The starting design is an 81-residue helical minibinder against an NTF2-related export protein from a fruit fly of the melanogaster group, possibly just one domain of it.

Target: MESAIKMNQNFESIGKTFVGQYYTRFDDPAKQNTLEELYSDTESLMTFDGHQILGGKKILEKIKSLQFKKINREISSVDSQPSLDGAVMVHVVGRLQCDKNPSIAFSQVFLLKPSKNTFYVVHDIFRIVPQSRD

Starting design: MSEREEKKELMREVAKDLTPFAVKVVRKIREGDEGEDLFKDIENLQFAMKIFLYGLKRMLPEEESKEILKFLREQVEKELQ

Predicted structure:
Amino acid sequence: MESAIKMNQNFESIGKTFVGQYYTRFDDPAKQNTLEELYSDTESLMTFDGHQILGGKKILEKIKSLQFKKINREISSVDSQPSLDGAVMVHVVGRLQCDKNPSIAFSQVFLLKPSKNTFYVVHDIFRIVPQSRD
Amino acid sequence: MSEREEKKELMREVAKDLTPFAVKVVRKIREGDEGEDLFKDIENLQFAMKIFLYGLKRMLPEEESKEILKFLREQVEKELQ
């Protein structure tokens, strides 16, 4: 890529590191409050199973309102791609088990925007994917 | 306890966890709440119910799933008294 279109050369490691951090915080109710700092209160948009939430404070409120007591997660794949201006797109596929339900497939996409020496989530798209033949 | 009985007991526990979500929505409707907070509660109930129904389909035959749905109804009715 030309220098005028700045692409992040470390997109794979950035994506993997972020996914590990994000789900460590998400999957532990005692750590969920620390997710707010990964979002922007003015720019971050989450689509949660088809419902849109704008702003980090509102996004954290949504996550906490789900009242998960125990989450077990298995990541099947993490795909990362560089985007314009140093951003990184991350696509996660896996399974999650909420409380005592059987595990269910999920898909999640993050668009990570750089800020100083770290990244924050500008877009977050999450969907559970129930499979009829499972 | 058999594997089938263990699955049924687990789904009863899930139904108990789902109960507050349902009660919260019903109470707001009875109070005439039509605001944004009601819609947010309905969305959360929708998500929780989606996972619960998937669990019933995967773990229990239809007749036992109906028993769990009846149990959920009874739990909600009890909390609304």

The binder's first helix lies along the target's D99 to N101 loop. Its second helix runs from the target's H51 and K62 to P102 and P130, setting binder F47 into a largely hydrophobic patch on the way. Every structure and outcome here is computed, and nothing has been measured. Each round mutates the incumbent, the best design so far.

Binder G55, in helix 2, just grazes target P102. Is G55->V predicted to improve the fit? No, predicted binding is far worse, and the variant has no reliable placement on the target. Glycine probably lets the helix approach the loop more closely than a branched side chain allows.

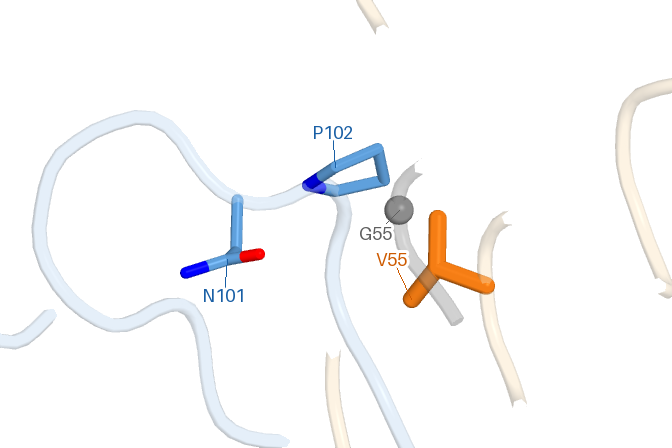
G55->V beside target N101 and P102, with the old side chain in gray, the new one in orange and the target's residues in blue. Each close-up shows one of several predicted models, with close polar atoms joined by dashes; the text follows the consensus of the predictions, so the two can differ.

Binder N44, in helix 2, hydrogen-bonds to target K62 and S65. Is N44->H expected to enhance or reduce affinity? It is expected to reduce it. Histidine rests against target S65, L66 and Q67 and bonds to the L66 backbone, but both original hydrogen bonds disappear. The smaller amide seems better matched to these polar partners.

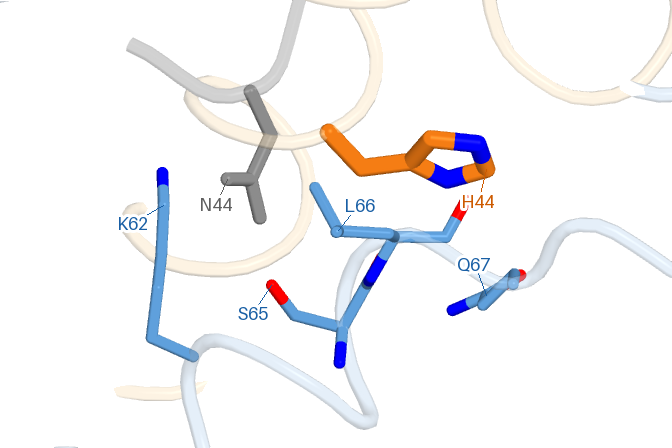
N44->H with target K62, S65, L66 and Q67.

Binder E13, in helix 1, lies against target K100 and forms a salt bridge with it. Following E13->L, how does the binder compare with the incumbent? It is predicted to bind worse. Leucine keeps the contact but cannot pair with the lysine's charge, which likely explains the loss.

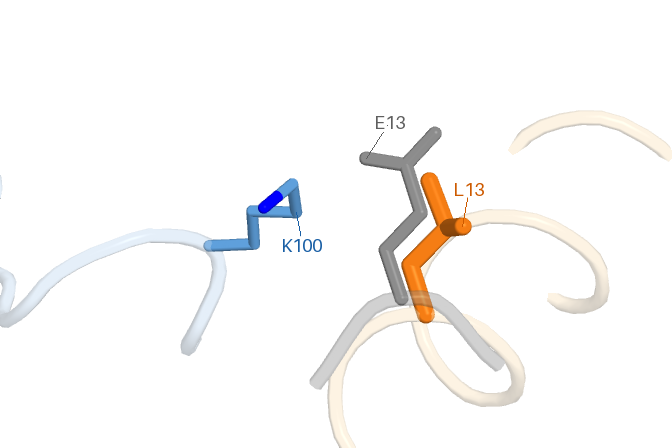
E13->L with target K100.

Binder Q46, in helix 2, hydrogen-bonds to target H51. What does Q46->Y do to predicted affinity? It lowers it. Tyrosine only brushes H51, and binder K50 loses touch with target P130. The bulky ring apparently gives up a polar contact and gains little in exchange.

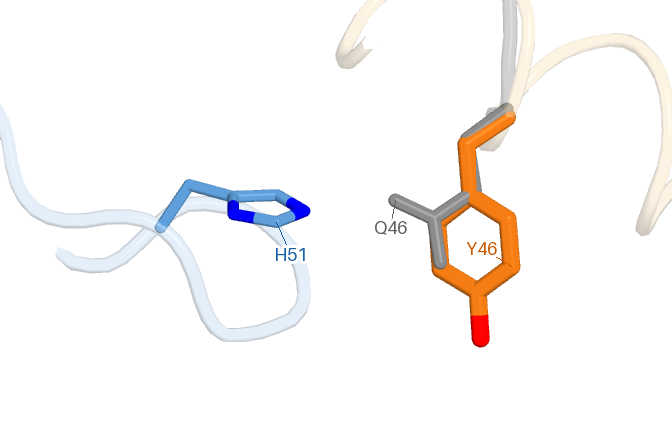
Q46->Y with target H51.

Binder E13 pairs with target K100, I51 touches target N101 and I128, and F52 and G55 skim the target's N101 and P102 respectively. True or false: E13->D + I51->V + F52->H + G55->F changes predicted binding very little? False; it deteriorates sharply, leaving no dependable model of the complex. Crowding at position 55 would agree with the valine result, but the mutations cannot be separated.

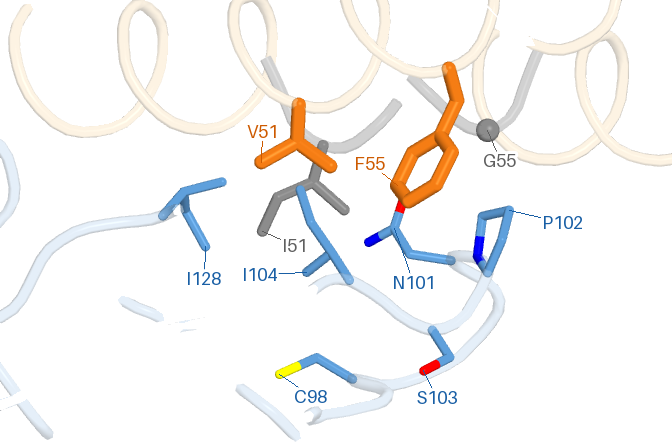
G55->F and I51->V with target C98, N101, P102, I104 and I128.

Binder L10 and E13 meet target K100, E43 meets target H51, and F47 nestles among target F48, D49, L66, F68, F126 and I128. Does L10->V + E13->K + E43->I + F47->V improve the modelled interface? No, predicted binding is much worse, and the docking becomes uncertain. Valine may underfill the hydrophobic patch and the new lysine may repel K100, though neither effect is isolated.

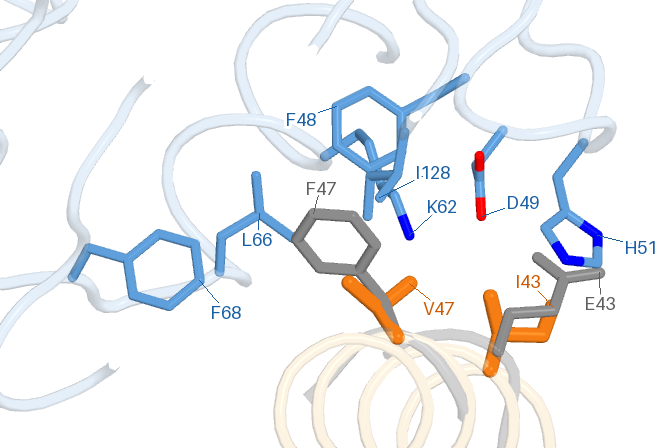
F47->V and E43->I with target F48, H51, F68 and I128.

Binder L10, in helix 1, leans on target K100. Should we expect L10->Q to enhance or reduce affinity? It is expected to enhance it, and this variant becomes the incumbent. Glutamine keeps the contact and adds a hydrogen bond to the K100 backbone. A polar loop plausibly rewards a side chain that can both touch it and bond to it.

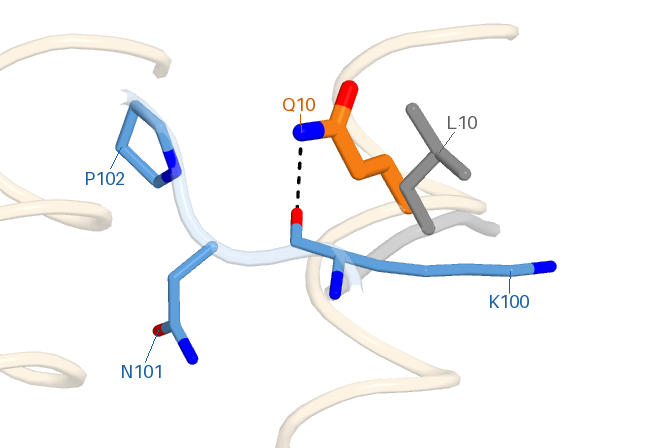
L10->Q with target K100, N101 and P102.

Binder D17 sits near the similarly charged target D99, and Q46 bonds to target H51. Binder K50 forms a salt bridge with target D49, while Y54 rests on target I104 and P130. How does the binder compare after D17->A + Q46->H + K50->T + Y54->W? It is predicted to bind far worse, with no trustworthy bound arrangement. Losing the salt bridge or enlarging the ring could each contribute.

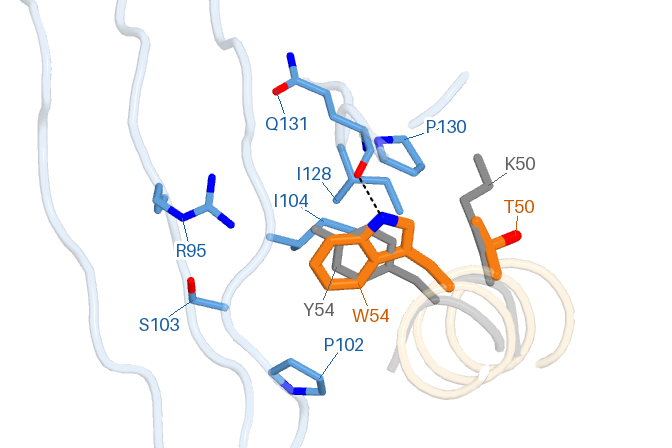
Y54->W and K50->T with target P102, I104, I128 and P130.

Binder F47 occupies the patch around target F48, F68, F126 and I128. What does F47->Y do to predicted affinity? It lowers it drastically, and the binder no longer docks convincingly. The only addition is a hydroxyl, which probably finds neither room nor a hydrogen-bond partner among these nonpolar side chains.

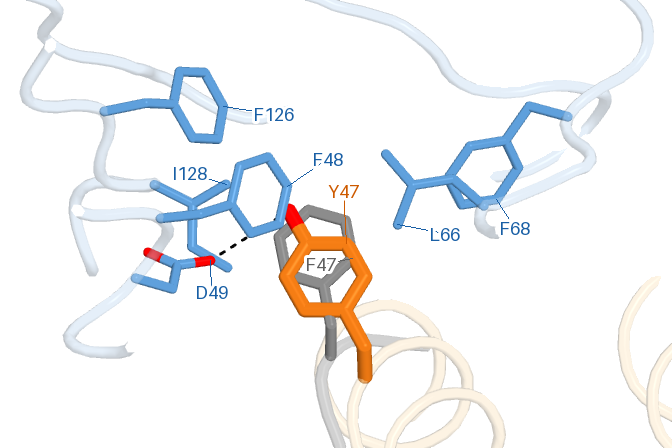
F47->Y with target F48, L66, F68, F126 and I128.

Binder D17 neighbors target D99, K50 pairs with target D49, F52 brushes target N101, and Y54 covers target I104 and P130. True or false: D17->E + K50->L + F52->P + Y54->R leaves predicted binding about the same? False; it falls steeply, and the position of the binder is unresolved. Proline could disrupt helix 2 and leucine cannot keep the salt bridge, but no single cause is established.

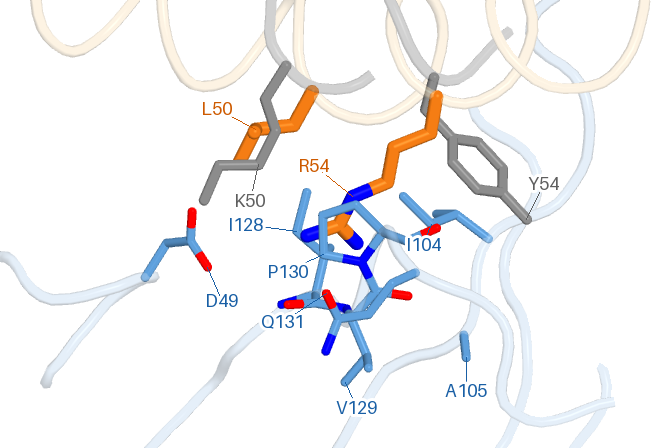
Y54->R and K50->L, with the variant laid onto the earlier design's pose, near target D49, I104, I128 and P130.

Binder F47 reaches across the hydrophobic patch from target L66 to I128. Is F47->L predicted to improve complementarity? No, predicted binding worsens. Leucine retains only target F48 and F68, and a new salt bridge from binder E43 to target K62 does not compensate. Together with the tyrosine result, this suggests a site that needs a large and wholly nonpolar side chain.

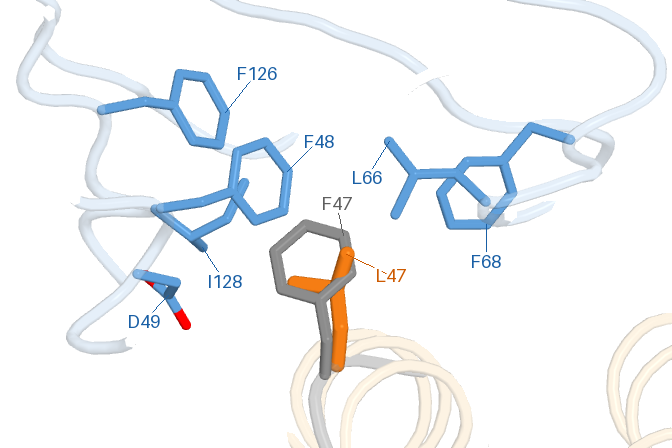
F47->L with target F48, L66, F68, F126 and I128.

Binder I51, one helical turn past F47, touches target N101. Is I51->L expected to enhance or reduce affinity? It is expected to enhance it, and the mutation joins Q10 in the incumbent. Leucine also reaches target I104, and binder Y54 gains target P102, although binder F47 loses target L66. Branching farther from the backbone probably suits the shape of this surface.

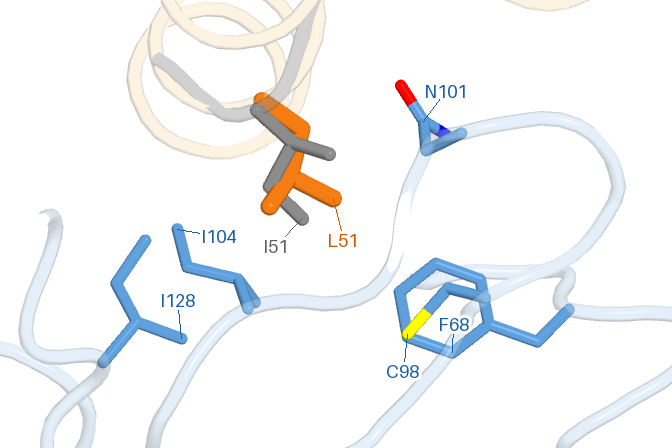
I51->L with target F68, C98, N101, I104 and I128.

Along binder helix 2, E43 touches target H51, N44 bonds to target K62 and S65, K50 pairs with target D49, and Y54 meets target P102, I104 and P130. How does E43->W + N44->Q + K50->V + Y54->Q compare with the incumbent? It is predicted to bind far worse, and no credible complex emerges. Contacts along much of the helix are altered at once, so the loss may be cumulative.

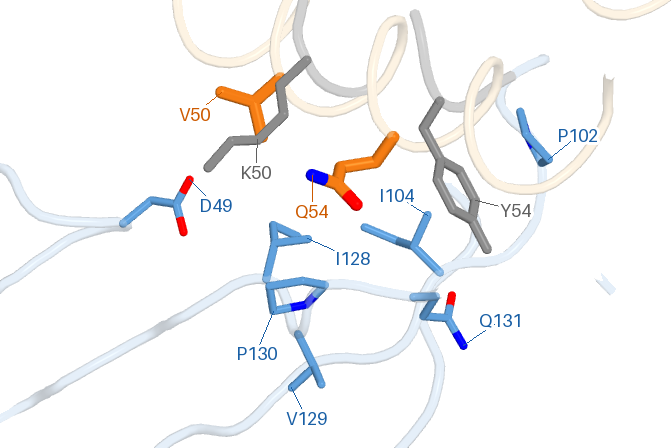
Y54->Q and K50->V with target D49, P102, I104, I128 and P130.

Binder F52 makes only glancing contact with target N101. What does F52->D do to predicted affinity? It lowers it greatly, leaving the binding mode undefined. So slight a contact does not explain this. The ring may support the binder's own fold, where a charged side chain would be costly.

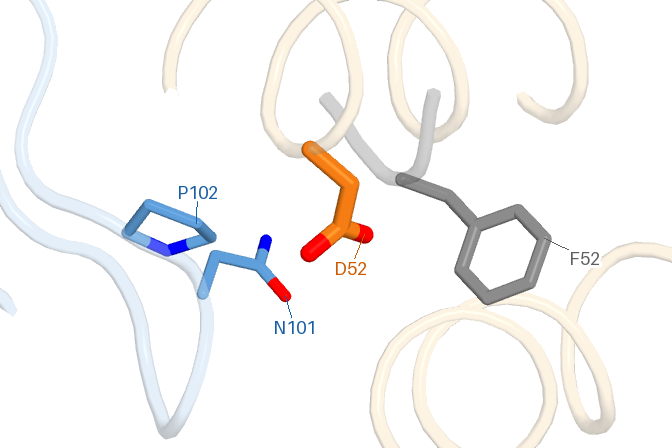
F52->D with target N101 and P102.

Binder E13 pairs with target K100, D17 lies near target D99, K24 has no lasting target contact, and E43 touches target H51. True or false: E13->Q + D17->E + K24->P + E43->K makes little difference to predicted binding? False; it deteriorates. Binder E17 bonds to the K100 backbone but remains near D99, Q13 loses the salt bridge, and K43 merely skims target K62. Binder N44 and Q46 also lose their hydrogen bonds. These losses, or a proline in helix 1, could be responsible.

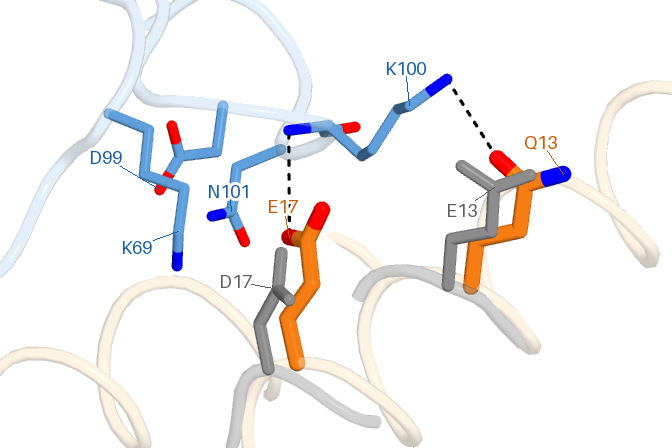
D17->E and E13->Q with target D99, K100 and N101.

Binder F39 and A48 in helix 2 and binder S65 in helix 3 make no consistent target contact, while Y54 lies on target P102, I104 and P130. Does F39->Q + A48->R + Y54->H + S65->A improve the modelled interface? Yes, predicted binding improves greatly, and all four are carried forward.

Binder R48 hydrogen-bonds to the backbone of target L66 and Q67 and lies against target F68. Binder H54 keeps target I104 and bonds to the backbone of target S103, while Q39 and A65 stay clear of the target. Binder Q46 loses its bond to target H51, so that bond is evidently dispensable here. The new backbone bonds are a plausible source of the gain, but this round cannot divide the credit.

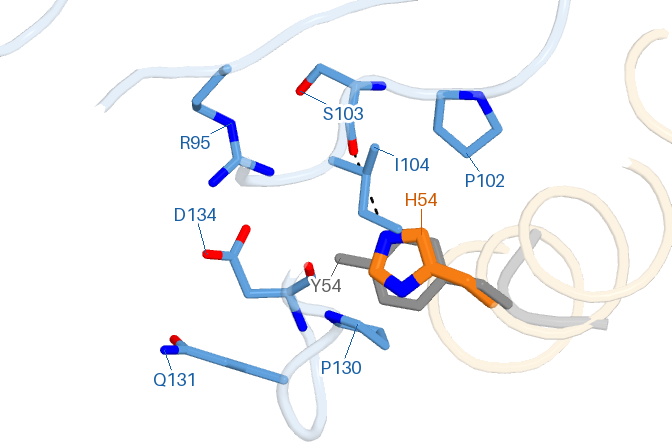
Y54->H with target P102, S103, I104 and P130.

Binder R48 now engages target L66, Q67 and F68. Is R48->S expected to enhance or reduce affinity? It is expected to reduce it. Serine makes no lasting target contact, and binder R58 loses a bond to the backbone of target S103. Arginine's reach and hydrogen-bond donors therefore seem to matter, though they need not explain the whole preceding gain.

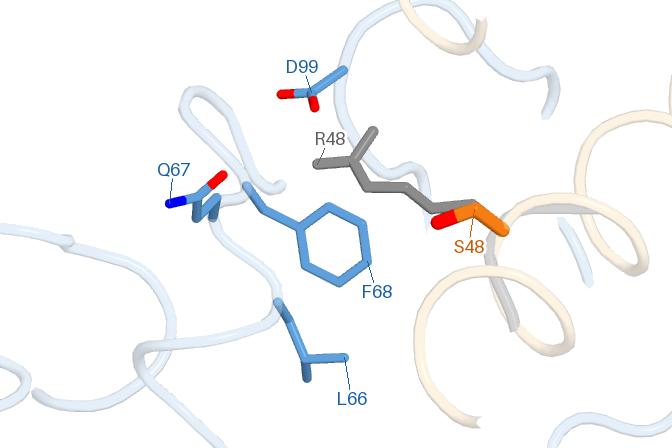
R48->S with target L66, Q67, F68 and D99.

Binder R58, in helix 2, touches target P102 and bonds to target S103, but sits near the positive target R95. Following R58->Q, how does the binder compare with the incumbent? It is predicted to bind comparably, and R58 stays. Those contacts give way to a backbone hydrogen bond with target R133. Relief from charge repulsion may offset what is lost.

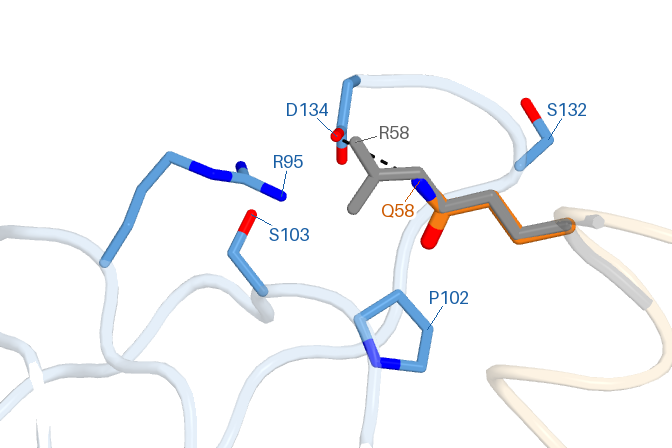
R58->Q with target R95, P102, S103 and D134.

The best design overall carries L10->Q + F39->Q + A48->R + I51->L + Y54->H + S65->A. It is predicted to bind far better than the start, through a confidently modelled interface.

Final design: MSEREEKKEQMREVAKDLTPFAVKVVRKIREGDEGEDLQKDIENLQFRMKLFLHGLKRMLPEEEAKEILKFLREQVEKELQ

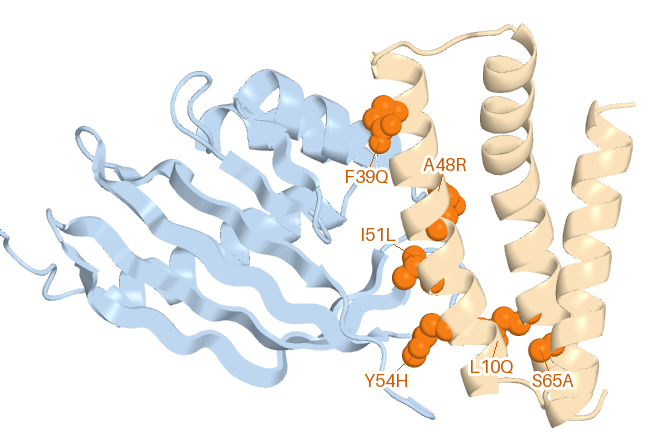
The final complex, with the target in pale blue, the binder in pale orange and the side chains that differ from the start as orange spheres.

Against this target, the predictions favor a hydrophobic center on binder helix 2. That means phenylalanine at 47, against target F48, F68, F126 and I128, and leucine at 51, reaching target C98 and I104. Around this center they favor hydrogen bonds, often to the target's backbone: binder Q10 to target K100, N44 to target K62 and S65, and R48 to target L66 and Q67. Binder H54 and the salt bridge from binder K50 to target D49 fit this polar rim, though neither is tested alone. Glutamate is preferred to leucine at binder position 13, even though its salt bridge is absent from the final model, and position 58 accepts either arginine or glutamine.

The predictions argue against a smaller side chain or an added hydroxyl at binder position 47, bulky rings at 44 or 46, and a short side chain at 48. They also favor leaving binder G55 and F52 alone: both hardly contact the target, yet valine at 55 and aspartate at 52 each bring a large loss of predicted binding.